Scientist: The target is a bacterial polymerase beta nucleotidyltransferase domain-containing protein.

Target sequence: MPFGLSETTVRTIHTIFQQHPAIDQVIIYGSRAKGNYKQGSDIDLTLIGDALTHDDLLQIMHEINESSIPYLVDLSIFHDISDPAVREHIQRRGCVFYQKIT

Starting minibinder: ELVIKEFEIKSPNRFKLIAYDEDDDEEDPIQSIFYIKKRDGKYYILAKVRRLNDEDSPVKIYEKEVSEDVLKDEELLLDFFLDIVEEWLEEN

Structure prediction before any mutation:
Amino acid sequence: MPFGLSETTVRTIHTIFQQHPAIDQVIIYGSRAKGNYKQGSDIDLTLIGDALTHDDLLQIMHEINESSIPYLVDLSIFHDISDPAVREHIQRRGCVFYQKIT
Amino acid sequence: ELVIKEFEIKSPNRFKLIAYDEDDDEEDPIQSIFYIKKRDGKYYILAKVRRLNDEDSPVKIYEKEVSEDVLKDEELLLDFFLDIVEEWLEEN
């Protein structure tokens, strides 16, 4: 069970990401990446991709909210994160959740 | 009938509730997440409900119109959320 998420949950999220070609990579961080999550813990994700826009972020979040994914998902674009402590945490503790197939 | 185990306000529009039915085992709680949506001048609660400790539990999705009076009163909003969970219990 990667990151404590069912195969169905991971596939649902990946299918959403596959429809957005501006995404190059998605990093999971926080408790699920560190392994100290609880059963209902949030999913903390950051998107990597030079072509990503704020409109992309809003559309992806909308699709997640309308899906059967039963977790709160925190979603950001990595290079838009202003807090250097948050960026450092992601770089040190994050794991690849999704990689665009090329 | 429902006992609240956790209620988290994640953001002004996003909530998480973990509760159990008094008649159920406390170790079999129900997780619900709620989003406030606005559409065509009206407000809605989108809810996703499942058994927390069953990874194969089917997720049930609700969309319910909600008044602004309920949204601005935390106690009324929590009651609104609990009513959705009780509806889920009657169906499952």

Every structure and binding outcome here is computed rather than measured.

What happens when the binder changes phenylalanine 15 to isoleucine, lysine 16 to tyrosine and leucine 52 to alanine?

Colleague: The variant ranks far worse than its parent, the starting design, and has no reliable pose. In the parent, Lys16 on strand 2 forms a salt bridge with the target's Asp42, hydrogen-bonds to its Gly40 backbone and lies against its Leu72. Binder Phe15 only grazes that leucine, while loop residue Leu52 meets target Gln39. Losing the lysine looks costliest, but the changes are not separated.

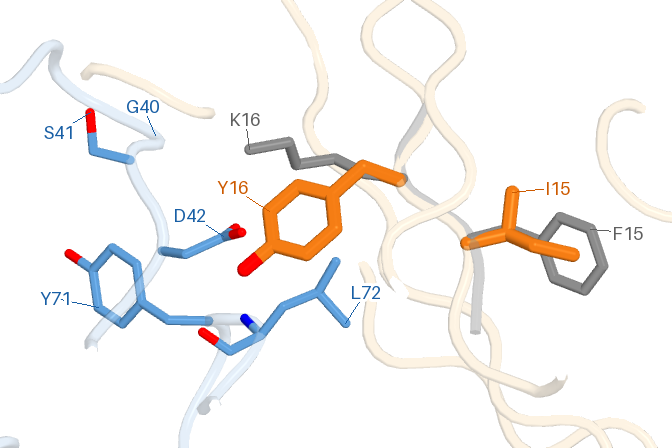
Binder lysine 16 to tyrosine and phenylalanine 15 to isoleucine are overlaid on the parent's pose, with old side chains gray, new ones orange, and target residues, including Asp42 and Leu72, blue. Each close-up shows one of several predicted models, with close polar atoms joined by dashes; the text counts only contacts that most of the models share.

Scientist: And lysine 16 to methionine alone?

Colleague: It ranks worse. Methionine is long but uncharged, so it gives up the bonds to target Asp42 and Gly40, and it hardly reaches Leu72. Binder Gln31 also loses its hydrogen bond to the target's Pro70 backbone. New packing by binder Lys10 and Leu46 does not compensate, suggesting that the charged tip matters here.

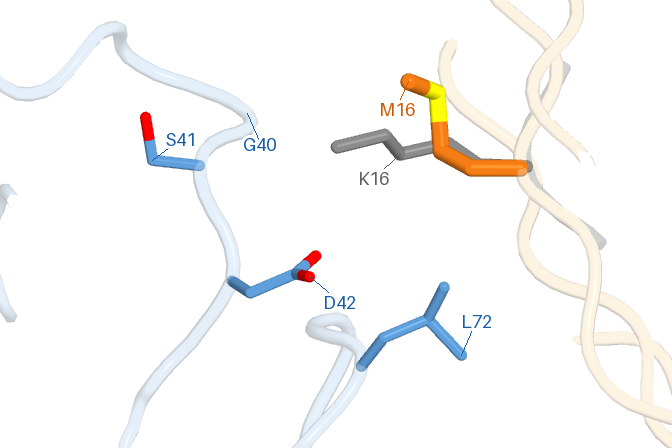
Binder lysine 16 to methionine is shown beside target Gly40, Asp42 and Leu72.

Scientist: What about lysine 16 to tyrosine, arginine 50 to tyrosine and valine 59 to tryptophan?

Colleague: That combination ranks far worse and cannot be placed with confidence. Besides removing Lys16, it replaces two binder loop residues that rest against target Pro70, with Arg50 also hydrogen-bonding to target Tyr71. The rings may crowd this patch, though no single change can be blamed.

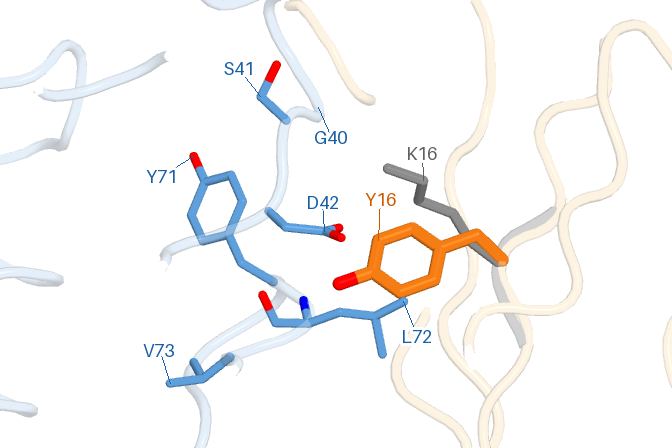
Binder lysine 16 to tyrosine is overlaid on the parent's pose near target Asp42, Tyr71 and Leu72.

Scientist: How does lysine 48 to tyrosine fare?

Colleague: Far worse, with no dependable pose. From a binder loop, Lys48 hydrogen-bonds to the backbone of target Ile64, Asn65, Ser67 and Ile69, where a helix ends. Exposed carbonyl oxygens at a helix end suit a compact positive group, and tyrosine's neutral hydroxyl probably cannot take its place.

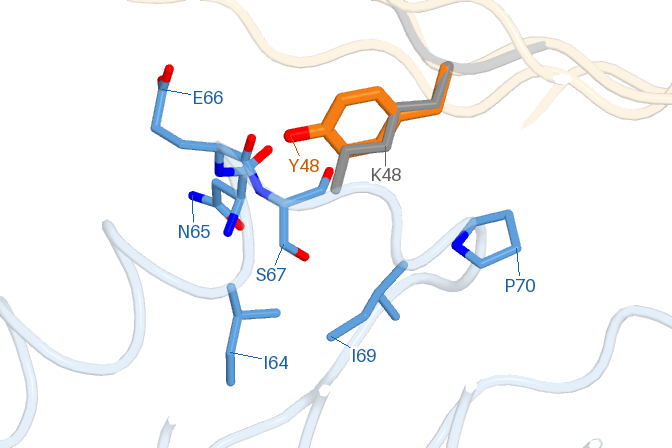
Binder lysine 48 to tyrosine is overlaid on the parent's pose beside target Ile64, Asn65, Ser67 and Ile69.

Scientist: Suppose the changes are lysine 10 to tyrosine, arginine 14 to lysine and glutamine 31 to isoleucine.

Colleague: The result ranks far worse, and its placement is uncertain. The parent's Lys10, on strand 1, forms salt bridges with target Asp42 and Asp74. Binder Arg14 and Gln31, on strands 2 and 3, hydrogen-bond to the target backbone at Val73 and Pro70, respectively. Disturbing these polar links together plausibly explains the drop.

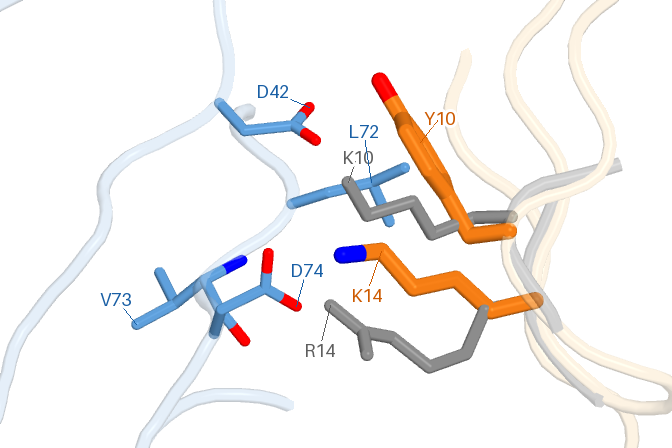
Binder arginine 14 to lysine and lysine 10 to tyrosine are overlaid on the parent's pose near target Asp42, Val73 and Asp74.

Scientist: What does arginine 50 to isoleucine do?

Colleague: It ranks better and becomes the parent. Ile50 gives up the hydrogen bond to target Tyr71 but stays against Pro70, which binder Lys48 now touches too. A compact hydrophobic side chain seems to suit the proline ring better than a long, charged one.

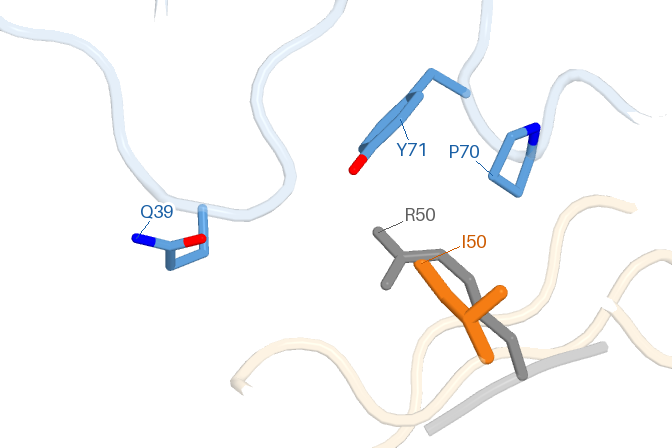
Binder arginine 50 to isoleucine is shown with target Gln39, Pro70 and Tyr71.

Scientist: And tyrosine 43 to phenylalanine, on strand 4?

Colleague: The ranking is about the same, so the parent keeps tyrosine. Neither residue makes lasting contact with the target, so the hydroxyl probably matters little to the interface.

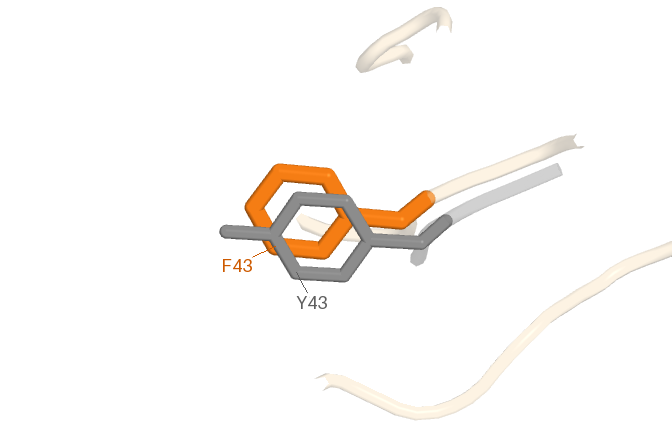
Binder tyrosine 43 to phenylalanine is shown with no target residue close enough to draw.

Scientist: What comes of valine 59 to methionine?

Colleague: This one ranks worse. Val59 sits against target Ser68 and Pro70, whereas methionine keeps only the serine. Binder Lys48 also comes off that proline, and binder Glu55 leaves target Met1, although binder Tyr35 gains target Leu72. The short, branched valine appears to fit more snugly.

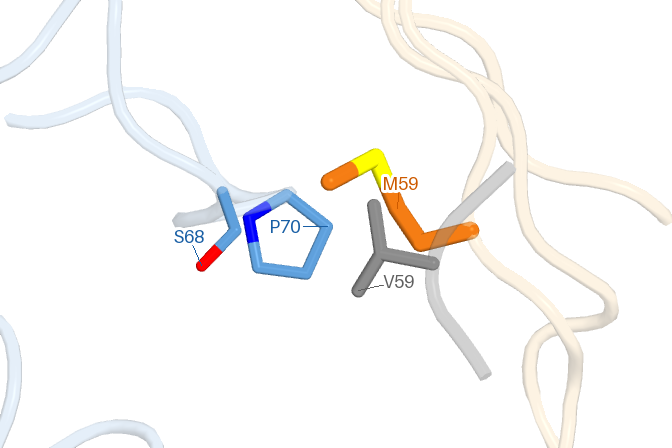
Binder valine 59 to methionine is shown beside target Ser68 and Pro70.

Scientist: How about glutamate 86 to lysine, in helix 2?

Colleague: It ranks roughly level with the parent and is not kept. Neither side chain engages the target consistently, which likely explains why reversing the charge does so little.

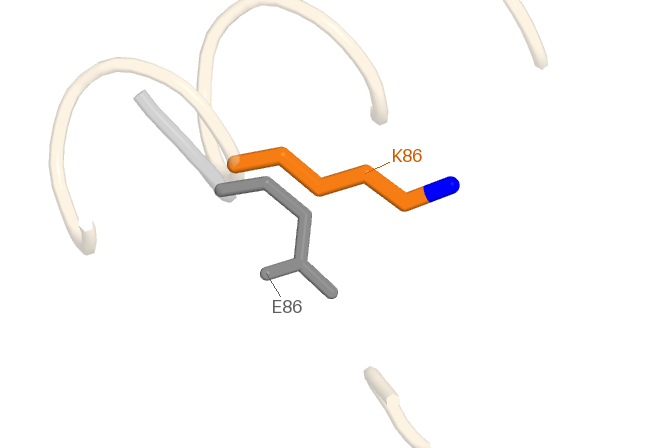
Binder glutamate 86 to lysine is shown with no target residue in drawing range.

Scientist: And glutamate 8 to lysine, on strand 1?

Colleague: That ranks better and is carried forward with Ile50. Glu8 puts a negative charge beside the target's negative Asp42, while Lys8 forms a salt bridge with it. Turning repulsion into attraction is the likely reason for the gain.

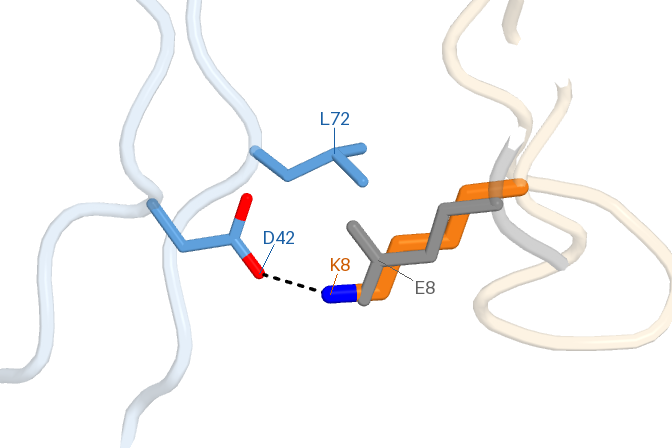
Binder glutamate 8 to lysine is shown with target Asp42 and Leu72.

Scientist: What happens with isoleucine 33 to valine, on strand 3?

Colleague: The ranking hardly moves, and Ile33 stays. Both side chains nestle against target Pro70, Tyr71 and Leu72, so valine, one carbon smaller, apparently covers this hydrophobic patch adequately.

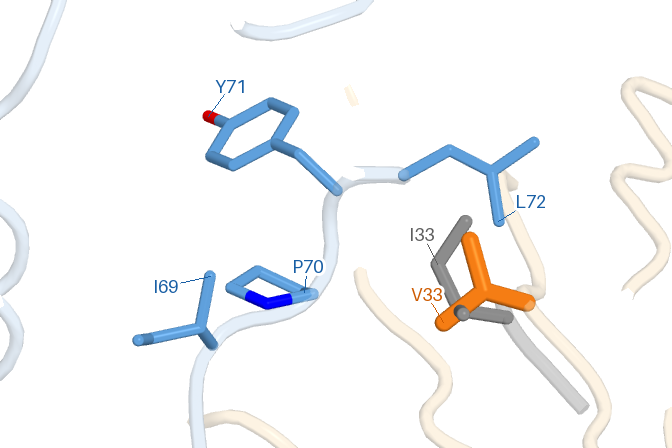
Binder isoleucine 33 to valine is shown against target Pro70, Tyr71 and Leu72.

Scientist: Take lysine 16 to glycine, leucine 52 to glycine and glutamate 55 to alanine.

Colleague: Together they rank far worse, leaving no trustworthy pose. They strip away the lysine that bonds to target Gly40 and Asp42, the leucine against target Gln39 and Gly40, and the glutamate touching target Met1. Glycines may also loosen the binder's strand and loop, but each change's share is unknown.

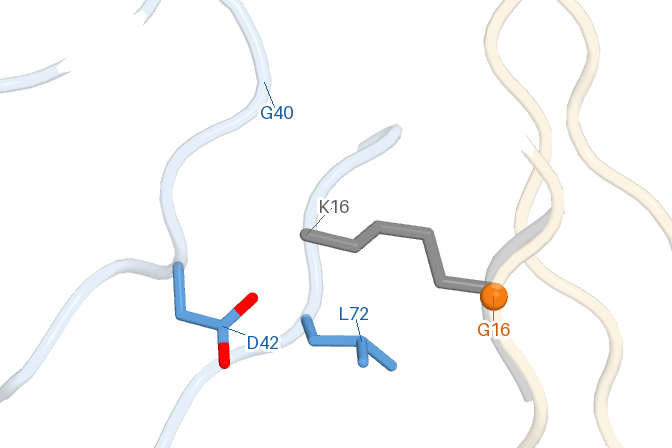
Binder lysine 16 to glycine is overlaid on the parent's pose near target Gly40, Asp42 and Leu72.

Scientist: What about leucine 46 to lysine, isoleucine 50 to tryptophan and asparagine 53 to aspartate?

Colleague: The variant ranks far worse, despite new contacts. On binder strand 4, Lys46 turns packing against target Glu66 into a salt bridge. Binder Trp50 and Asp53 hydrogen-bond to the target backbone at Pro70 and Gly40, respectively. But the pose shifts, and the binder loses the Lys8 salt bridge, the Gln31 hydrogen bond and Lys10's contact with target Leu72. Those losses may outweigh the gains.

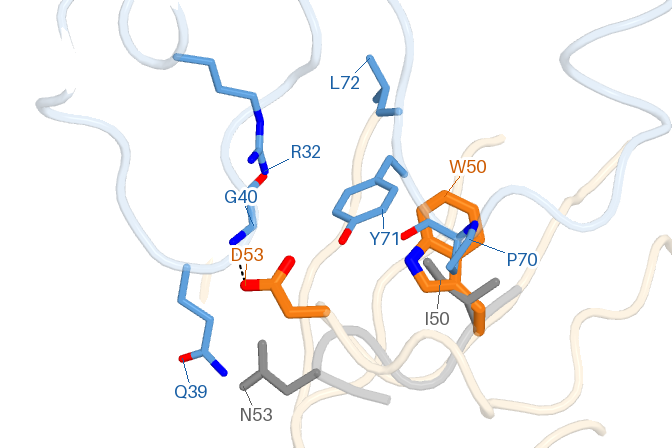
Binder isoleucine 50 to tryptophan and asparagine 53 to aspartate are shown near target Gln39, Gly40, Pro70 and Tyr71, with the parent overlaid on the variant's pose.

Scientist: How does isoleucine 33 to phenylalanine do?

Colleague: It ranks far worse, and no convincing pose emerges. Since isoleucine and valine both fit against target Pro70, Tyr71 and Leu72, the rigid ring is probably too large for that space.

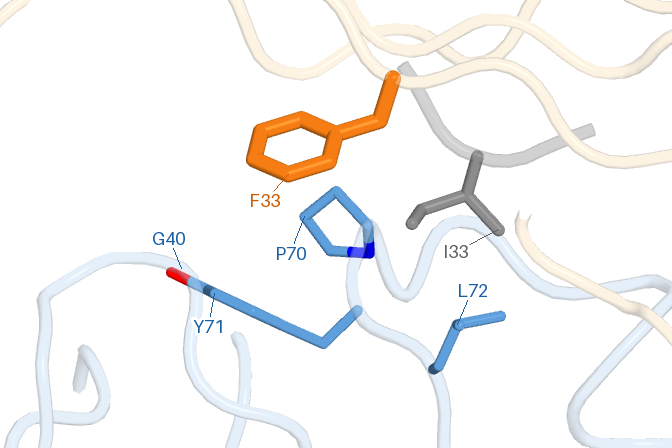
Binder isoleucine 33 to phenylalanine is overlaid on the parent's pose beside target Pro70, Tyr71 and Leu72.

Scientist: And valine 59 to leucine?

Colleague: Though chemically modest, this change ranks far worse. Leu59 touches target Ser68 instead of Pro70. Binder Ile33 and Lys48 lose the proline too, and binder Ile61 loses the serine. As with methionine, a longer side chain may prop its neighbors away from the target.

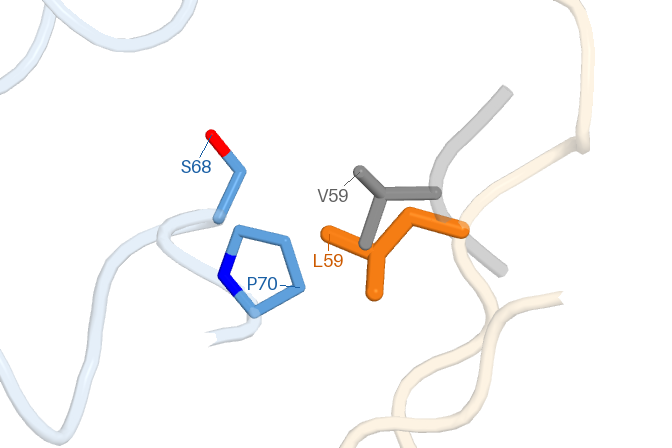
Binder valine 59 to leucine is shown with target Ser68 and Pro70.

Scientist: What does isoleucine 50 to tryptophan do by itself?

Colleague: Alone, it also ranks far worse. Trp50 keeps contact with target Pro70, bonds to its backbone and reaches Tyr71, but the pose moves again. Binder Arg14 gains a salt bridge to target Asp74, among other new contacts, while binder Lys8 loses its bridge to target Asp42, and binder Gln31 and Ile33 lose their holds on the proline. Tryptophan is thus enough to cause a large drop, probably because its bulk displaces the binder.

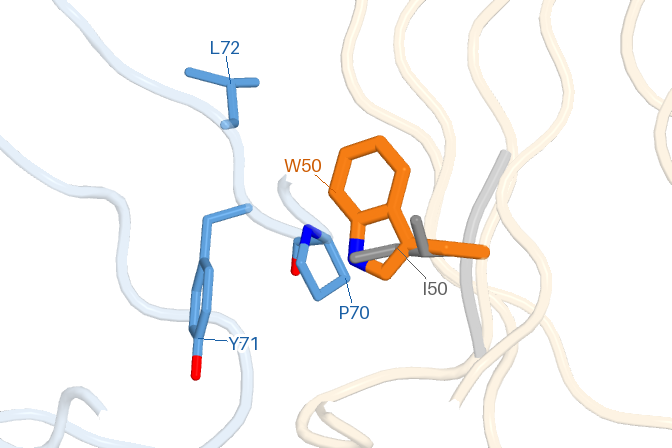
Binder isoleucine 50 to tryptophan is shown near target Pro70, Tyr71 and Leu72, with the parent overlaid on the variant's pose.

Scientist: Consider alanine 19 to valine, valine 49 to proline and glutamate 87 to glutamine.

Colleague: This variant ranks better, and all three changes pass into the parent. They lie in strand 2, a loop and helix 2, with no persistent target contact before or after, so their own contacts do not explain the result. Elsewhere, binder Gln31 reaches target Gly40, binder Ile50 reaches target Tyr71, and the binder's Leu52 backbone hydrogen-bonds to target Gln39. Binder Leu52 and Glu55 leave target Gly40 and Met1, respectively. Proline might stiffen the loop usefully, but no variant isolates it.

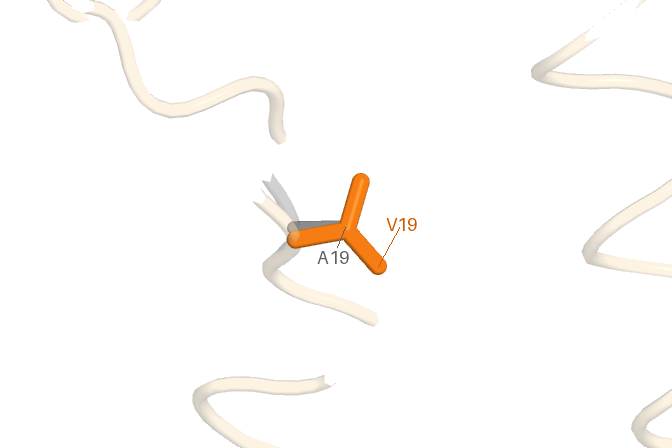
Binder alanine 19 to valine is shown with no target residue near enough to draw.

Scientist: And isoleucine 33 to valine in this parent?

Colleague: It is again about even, so isoleucine remains. Contacts with target Pro70, Tyr71 and Leu72 all persist, supporting the idea that either branched residue fits.

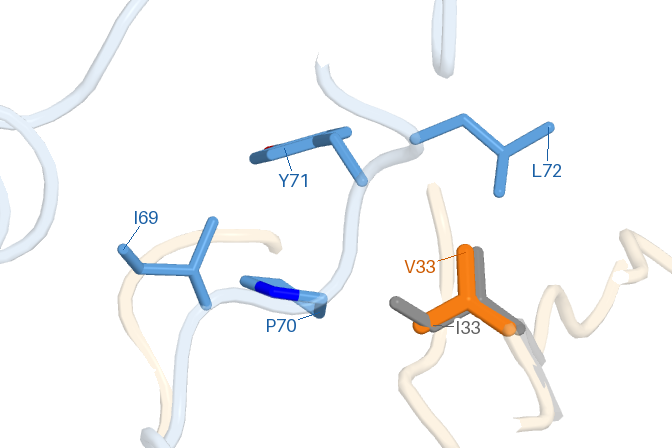
Binder isoleucine 33 to valine is shown beside target Ile69, Pro70, Tyr71 and Leu72.

Scientist: Which design is best overall?

Colleague: The one carrying Lys8, Val19, Pro49, Ile50 and Gln87. It ranks far better than the start, and its interface is predicted with confidence.

Final sequence: ELVIKEFKIKSPNRFKLIVYDEDDDEEDPIQSIFYIKKRDGKYYILAKPIRLNDEDSPVKIYEKEVSEDVLKDEELLLDFFLDIVEQWLEEN

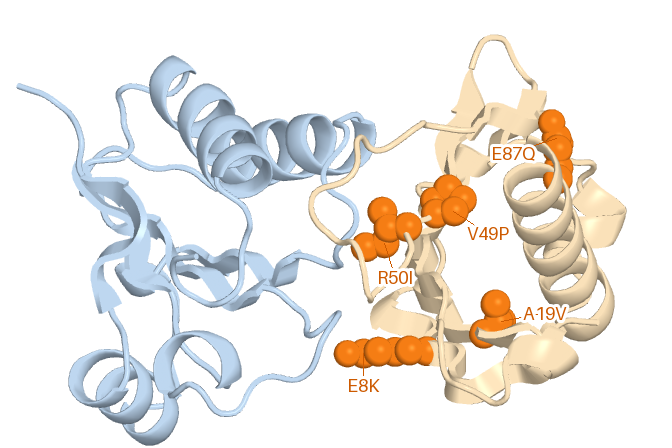
The final complex is shown with the target pale blue, the binder pale orange and side chains that differ from the start as orange spheres.

Scientist: So what does this target want from a binder?

Colleague: The predictions favor positive side chains facing the target's aspartates: binder Lys8 and Lys16 toward Asp42, and Lys10 toward Asp74. They also favor hydrogen-bond donors for exposed target backbone, especially binder Lys48 at the helix end. Binder Arg14 and Gln31 make similar bonds, and binder Lys37 pairs with target Glu66, though these three and Lys10 are never changed alone.

Around target Pro70, the predictions favor compact, branched hydrophobic residues: isoleucine or valine at binder position 33, isoleucine at 50 and valine at 59. They argue against a negative charge at 8, replacing the lysines at 16 or 48, large rings at 33 or 50, and longer side chains at 59. Added contacts appear to be a poor trade when they shift the binder off the ones it already has.